Designing a minibinder against a cyanobacterial DNA mismatch repair protein

The target is a DNA mismatch repair protein from Cyanobacteriota. The site is a stretch of beta strands bordered by loops and helical residues, mixing hydrophobic and charged side chains.

Target sequence: MSEINIGDYLAHPLVRYRNHLEFNGYHVEEEEELLLCRHSRKHGLIVKHVPNRGVLIRILYSCNLNVNRPNLLEYVNELNLLFMFMKAYIDNSASNLYMETFCEGEYDRTNFSIVLDNVDYDMEMFINHHQTRECLL

Starting binder, 64 residues: RFKDSQHALQLMYKAERLARKMKKGGDTPEARKKLKKLLKELEKYHGNPEVKKFVKKMKKFLKQ

In silico complex, binder last:
Amino acid sequence: MSEINIGDYLAHPLVRYRNHLEFNGYHVEEEEELLLCRHSRKHGLIVKHVPNRGVLIRILYSCNLNVNRPNLLEYVNELNLLFMFMKAYIDNSASNLYMETFCEGEYDRTNFSIVLDNVDYDMEMFINHHQTRECLL
Amino acid sequence: RFKDSQHALQLMYKAERLARKMKKGGDTPEARKKLKKLLKELEKYHGNPEVKKFVKKMKKFLKQ
Repeated sequence: MSEINIGDYLAHPLVRYRNHLEFNGYHVEEEEELLLCRHSRKHGLIVKHVPNRGVLIRILYSCNLNVNRPNLLEYVNELNLLFMFMKAYIDNSASNLYMETFCEGEYDRTNFSIVLDNVDYDMEMFINHHQTRECLL
Repeated sequence: RFKDSQHALQLMYKAERLARKMKKGGDTPEARKKLKKLLKELEKYHGNPEVKKFVKKMKKFLKQ
């Protein structure tokens, strides 16, 4: 990984998304076909490359296993009622809450900025929901 | 506090993907070292029961 490979430094499929996220204050770790993103003030992100389609933006939290599955599913339904842009679901074991949206097409700075703003909008609904502190760890 | 939970989940996600590659013929000394490093970082989050279970599972995997 040296300057002699300048053309190759763009080999990671998500390099433009990484640069955009870093400009917006995220600490980004590159993995094969995805970005693991953390931020000092707000939620972290996973950005997953979907070849020839775009990127999936995903946010994960651990569920509180002391809350039974019907109550967790009711909470998820309420999140989906509030979300304008993302969908929410839990896995079969109810271990994790998934919240995600898809950014279709090739990287575009303006469009990706809008998508990130839309995620931030829904995350305000999530963090302020009265059941969030009970249902998540 | 939700940030700590997210970071732990991201590390588990990374570790799970690495373990899958190791099971599919990518079990090298370098991969084992990387997985051990991820598990060491995950132990900072031992207050999360899911993390404790995950670390225990991965350590068992590494012993074979």

The binder initially meets this site mainly through its first helix. Every structure and effect described here comes from computational prediction, not measurement. Each mutant is made from the template, the best design so far, and compared with it.

1. With serine in place of Arg1 and histidine in place of Lys14, the better predicted binder is the mutant, which becomes the template. Ser1 removes a positive charge near target Arg133. His14 trades salt bridges with target Glu29 and Glu31 for a hydrogen bond to Glu31 and added packing against Leu34. Either substitution could be responsible.

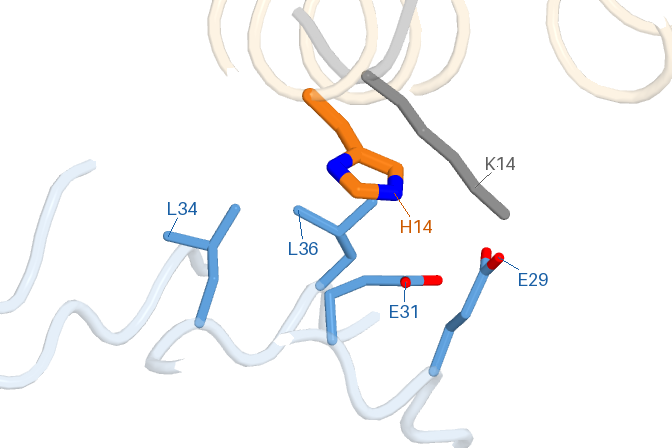
Histidine in place of Lys14 near target Glu29, Glu31, Leu34 and Leu36, with the old side chain gray, the new orange and target residues blue. Here and below, any dashes link polar atoms that lie close in one sampled model; the text counts only contacts that most of the models share.

2. The predicted outcome of tyrosine in place of Phe2 and glutamate in place of Gln10 is unchanged engagement. The ring still rests against target Tyr61 and Leu136, and Glu10 keeps the hydrogen bonds to the backbone of target Cys37 and Leu45. The template stays.

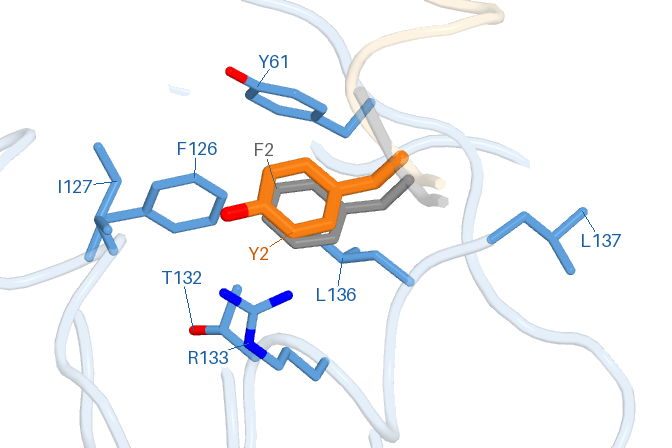
Tyrosine in place of Phe2 near target Tyr61, Phe126 and Leu136.

3. The computed effect of serine in place of Glu50 is neutral, and it is not kept. This position, in the binder's third helix, loses its hydrogen bond to target Asn96, apparently at little net cost.

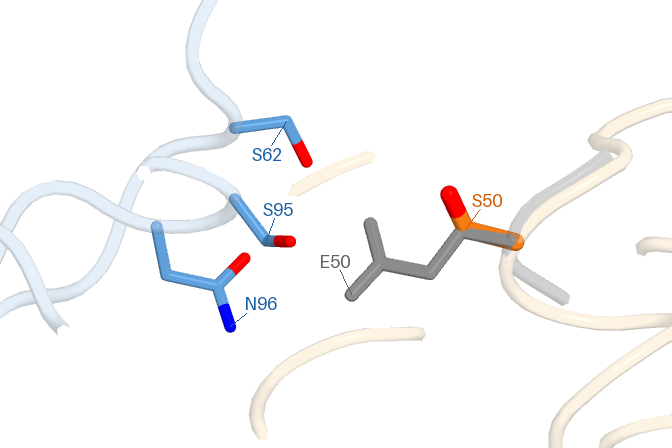
Serine in place of Glu50 near target Ser62 and Asn96.

4. Between the template and a mutant with glutamate in place of Leu9, the template is expected to bind better. Leu9 lies against target Leu60, Tyr61 and Ser62. The mutant cannot be placed reliably, plausibly because burying a charge there is costly.

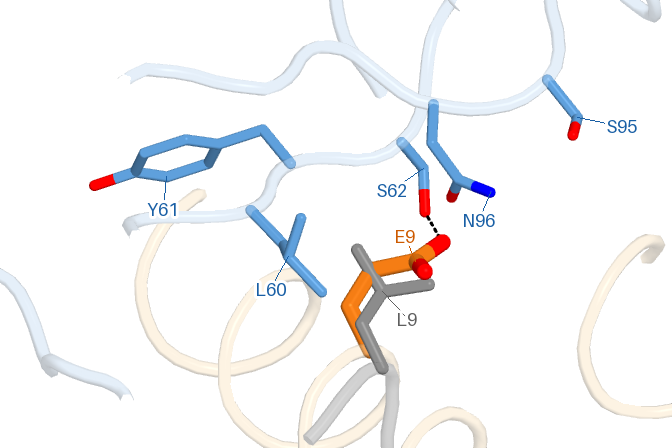
Glutamate in place of Leu9 near target Leu60, Tyr61 and Ser62.

5. Isoleucine in place of Ser1, with serine in place of Glu50, leaves modelled engagement unchanged. Ile1 only grazes target Leu137, where serine had no stable partner, and the bond to target Asn96 disappears again. Neither substitution is kept.

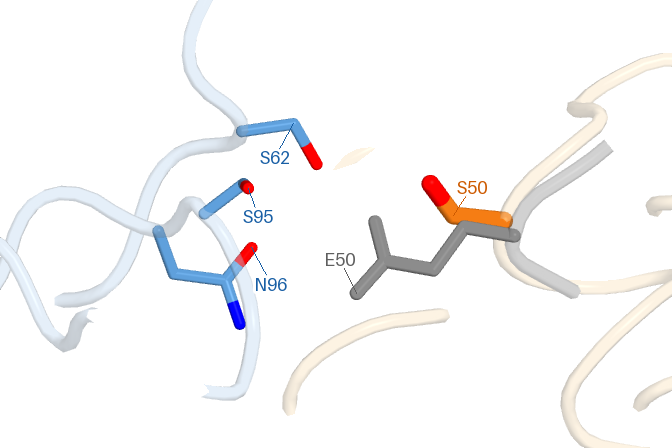
Serine in place of Glu50 beside target Ser62, Ser95 and Asn96.

6. The effect of glutamine in place of Glu50 on predicted binding is an improvement, and Gln50 joins the template. The amide keeps the hydrogen bond to target Asn96 and adds one to Ser62. Since serine removes the charge without benefit, this bridging is the likelier explanation.

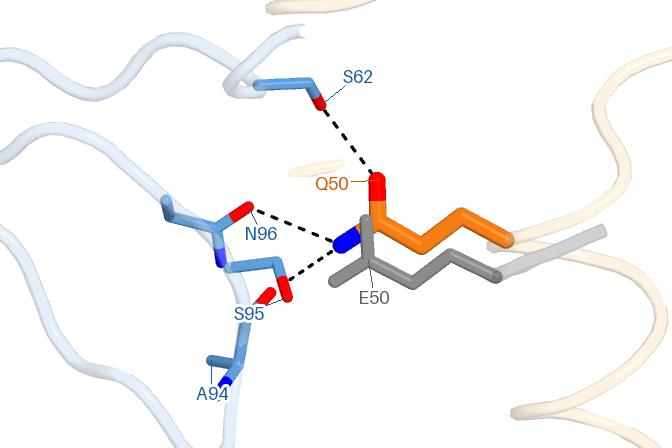
Glutamine in place of Glu50 near target Ser62 and Asn96.

7. Against a mutant with phenylalanine in place of Tyr13, the template is by far the better predicted binder. Tyr13 covers target Leu34, Ile46 and Leu60 and hydrogen-bonds to Arg58. Removing only its hydroxyl leaves no dependable arrangement of the complex, suggesting that a polar tip matters at the charged edge of this hydrophobic patch.

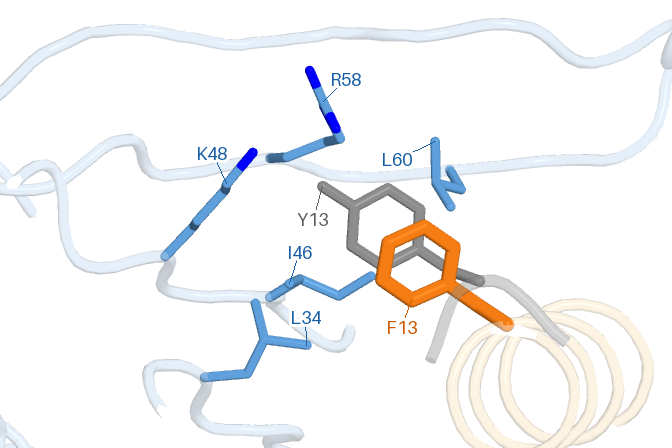
Phenylalanine in place of Tyr13 near target Leu34, Ile46, Arg58 and Leu60.

8. The computed outcome of leucine in place of Phe2 is no change, so Phe2 stays. Leucine keeps contact with target Tyr61 and Leu136 but not Ile127 or Leu137, so a smaller hydrophobe seems sufficient. Binder Tyr13 also loses its bond to target Arg58, a caution against explaining the previous mutant by that bond alone.

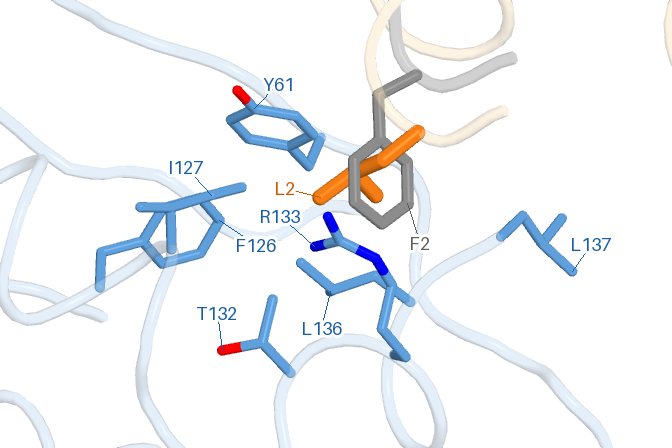
Leucine in place of Phe2 near target Tyr61, Ile127, Leu136 and Leu137.

9. The effect of asparagine in place of Gln6 is a reduction in predicted binding, and the template stands. Both amides hydrogen-bond to the backbone of target Gly44 and Leu60, but the shorter one no longer nestles against Gly44. Binder Phe2 also leaves target Leu137. Other contacts are gained, so the cause is unclear.

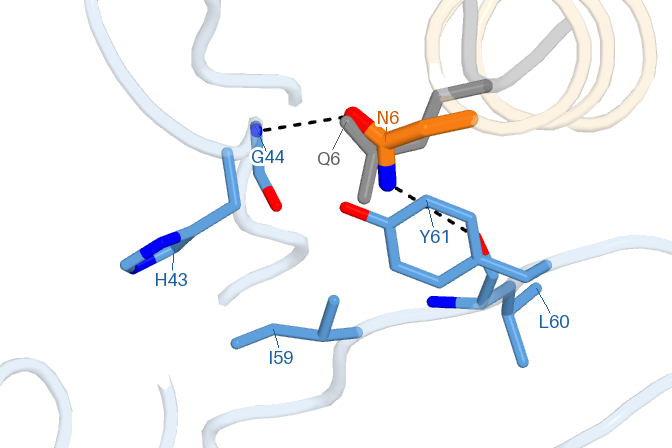
Asparagine in place of Gln6 near target Gly44, Leu60 and Tyr61.

10. Of the template and a mutant with glutamate in place of His7, neither is predicted to bind better. His7 leans on target Arg38, whereas glutamate merely brushes Arg38 and His39, forming no salt bridge despite its complementary charge. His7 remains.

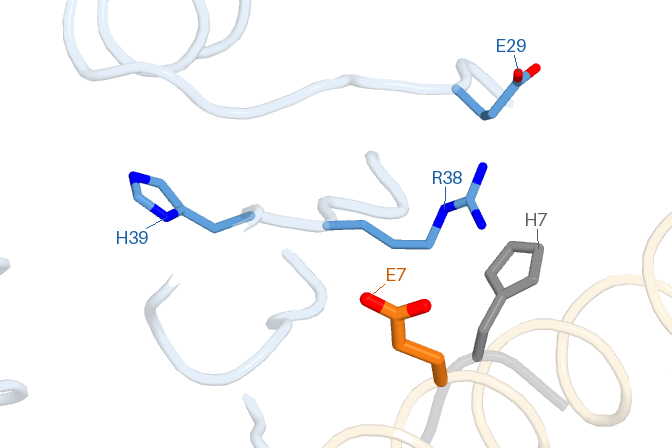
Glutamate in place of His7 near target Arg38 and His39.

11. The outcome of leucine in place of Gln6 and tyrosine in place of His14 is a large loss of modelled engagement, and both are dropped. The binder's placement becomes uncertain. Leucine cannot reproduce the amide's bonds to the target backbone, and tyrosine may crowd target Glu31 and Leu34, but these effects cannot be separated.

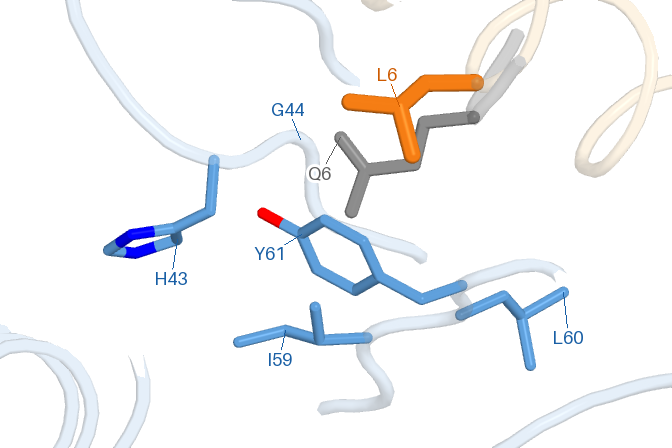
Leucine in place of Gln6 near target Gly44, Leu60 and Tyr61.

12. Glutamate in place of Tyr13, with lysine in place of Gln50, sharply reduces predicted binding, so the template holds. No trustworthy complex emerges. Glutamate would bring charge to the target's hydrophobic patch around Ile46, and lysine may fail to bridge target Ser62 and Asn96. Either could contribute.

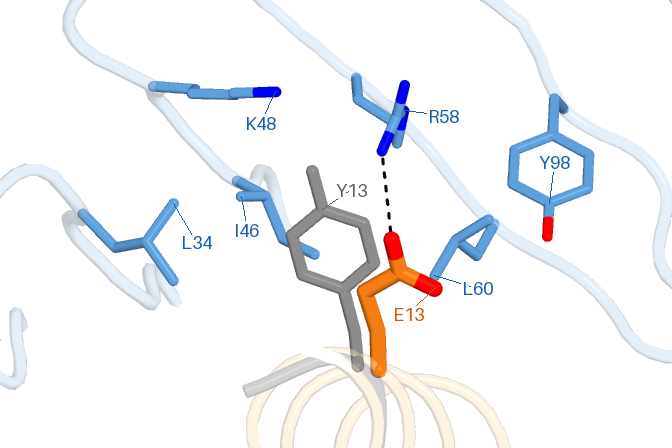
Glutamate in place of Tyr13 near target Ile46, Arg58 and Leu60.

13. Between the template and a mutant with tyrosine in place of Arg17, the mutant is much the better predicted binder, and it is carried forward. Arg17 touches target Leu34 but sits near the positive Lys48. Tyr17 lies against target Leu34 and Glu31, probably relieving repulsion while improving packing. Elsewhere, binder His7 gains a hydrogen bond to target Arg38.

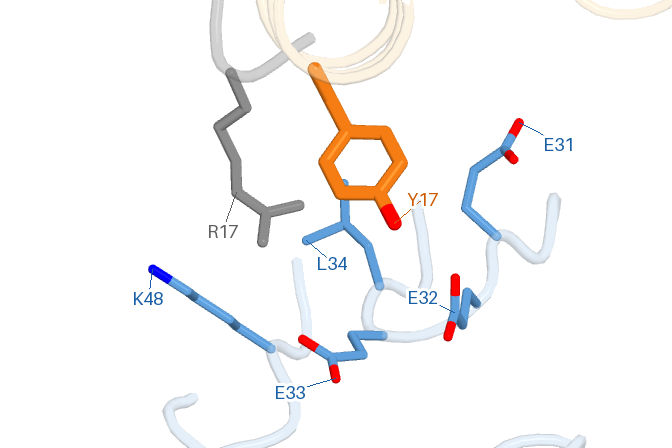
Tyrosine in place of Arg17 near target Glu31, Leu34 and Lys48.

14. The predicted outcome of asparagine in place of both Ser5 and Gln6 is improved engagement, and both enter the template. Ser5 hardly reaches target Leu137, whereas Asn5 fits against target Tyr61 and Ser62 and hydrogen-bonds to the backbone of Ser62 and Leu137. Asn6 preserves glutamine's backbone bonds. Because Asn6 alone is unfavorable in an earlier template, Asn5 is the likelier contributor, though the two may cooperate.

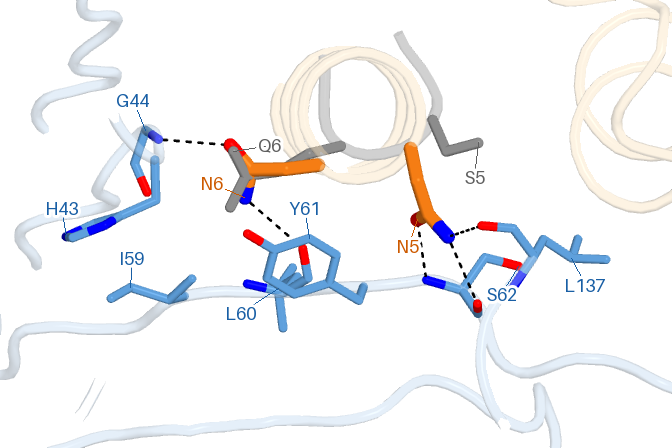
Asparagine in place of Ser5 and Gln6 near target Gly44, Tyr61, Ser62 and Leu137.

15. The computed effect of serine in place of Asn5 is a reduction in binding, so Asn5 stays. Serine hydrogen-bonds to target Ser62 but gives up the packing and the link to target Leu137. This reversal isolates position 5 and suggests that asparagine's longer reach matters, at least beside Asn6.

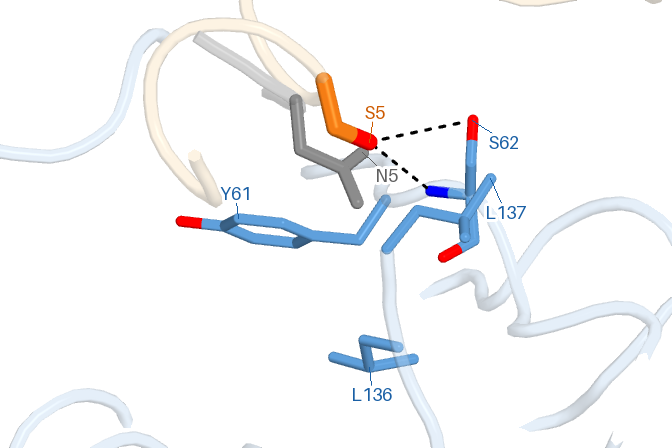
Serine in place of Asn5 near target Tyr61, Ser62 and Leu137.

16. With glutamate in place of Lys3 and isoleucine in place of Leu18, neither mutant nor template is the better predicted binder. Glu3 abandons lysine's contact with target Ser40 and its bonds to the backbone of His39 and Lys42, which appear dispensable. Either residue at binder position 18 only skims target Glu31. The template is retained.

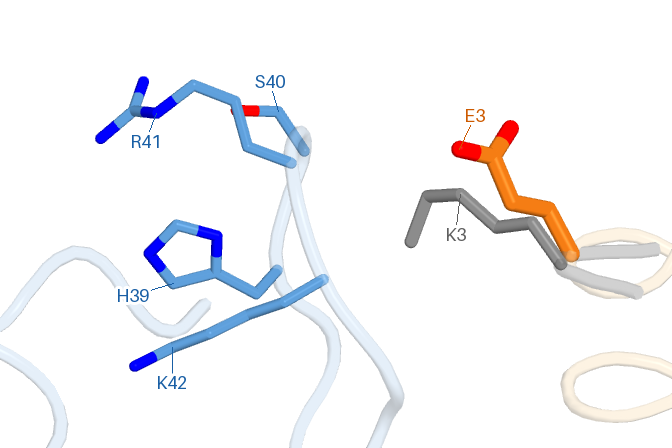
Glutamate in place of Lys3 near target His39, Ser40 and Lys42.

17. The outcome of isoleucine in place of Tyr13 and phenylalanine in place of His14 is a large loss of predicted engagement, and neither is kept. Ile13 touches target Ile46 but loses Leu34, Leu60 and the bond to Arg58. Phe14 still meets target Glu31 and Leu36, without histidine's hydrogen bond. Earlier mutants cast suspicion on position 13, though this pair does not isolate it.

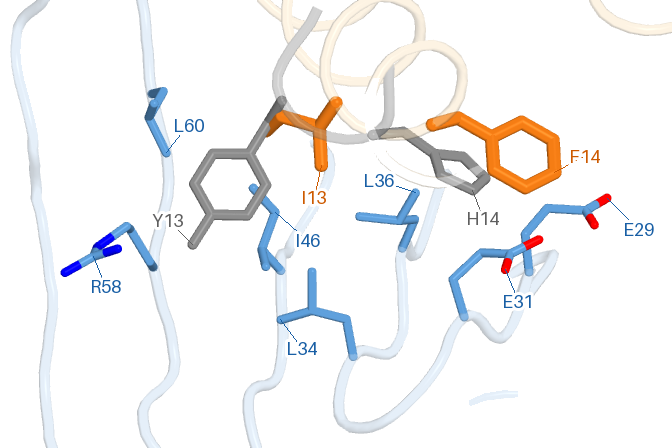
Isoleucine in place of Tyr13 and phenylalanine in place of His14 near target Glu31, Leu36, Ile46 and Arg58.

The best design overall is mutant 14, which is predicted to bind far better than the start and has a confidently modelled interface. Its accumulated substitutions are Ser1, Asn5, Asn6, His14, Tyr17 and Gln50.

Final sequence: SFKDNNHALQLMYHAEYLARKMKKGGDTPEARKKLKKLLKELEKYHGNPQVKKFVKKMKKFLKQ

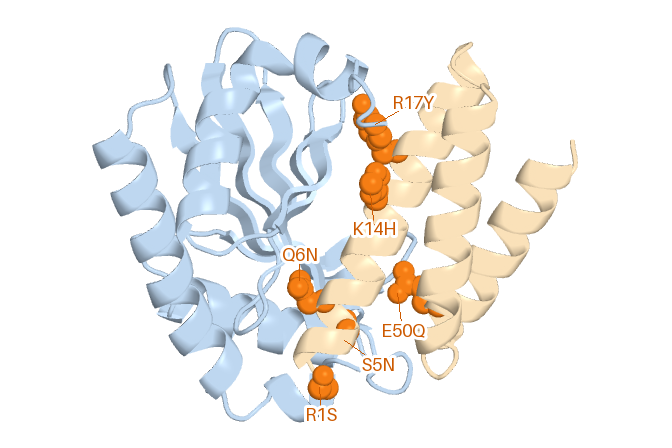
The final complex, with the target pale blue, the binder pale orange and side chains that differ from the start as orange spheres.

Against this target, the predictions favor a helix that combines hydrophobic packing with hydrogen bonds to the target's backbone. The packing comes from binder Leu9 on target Leu60 and Tyr61, binder Tyr13, hydroxyl included, on the patch around target Ile46, and binder Tyr17 on target Glu31 and Leu34. Phenylalanine or leucine serves at binder position 2. The backbone bonds come from Asn5, Asn6 and Gln10 of the binder, with Asn6 favored only alongside Asn5. A neutral amide at binder position 50 bridges target Ser62 and Asn96, and binder His14 pairs with target Glu31, although its separate value is untested.

Binder positions 3, 7 and 18 appear tolerant. The predictions argue against a negative charge at position 9, replacing Tyr13 and shortening Asn5. More tentatively, they disfavor losing the amide at position 6 and placing a positive charge near target Lys48.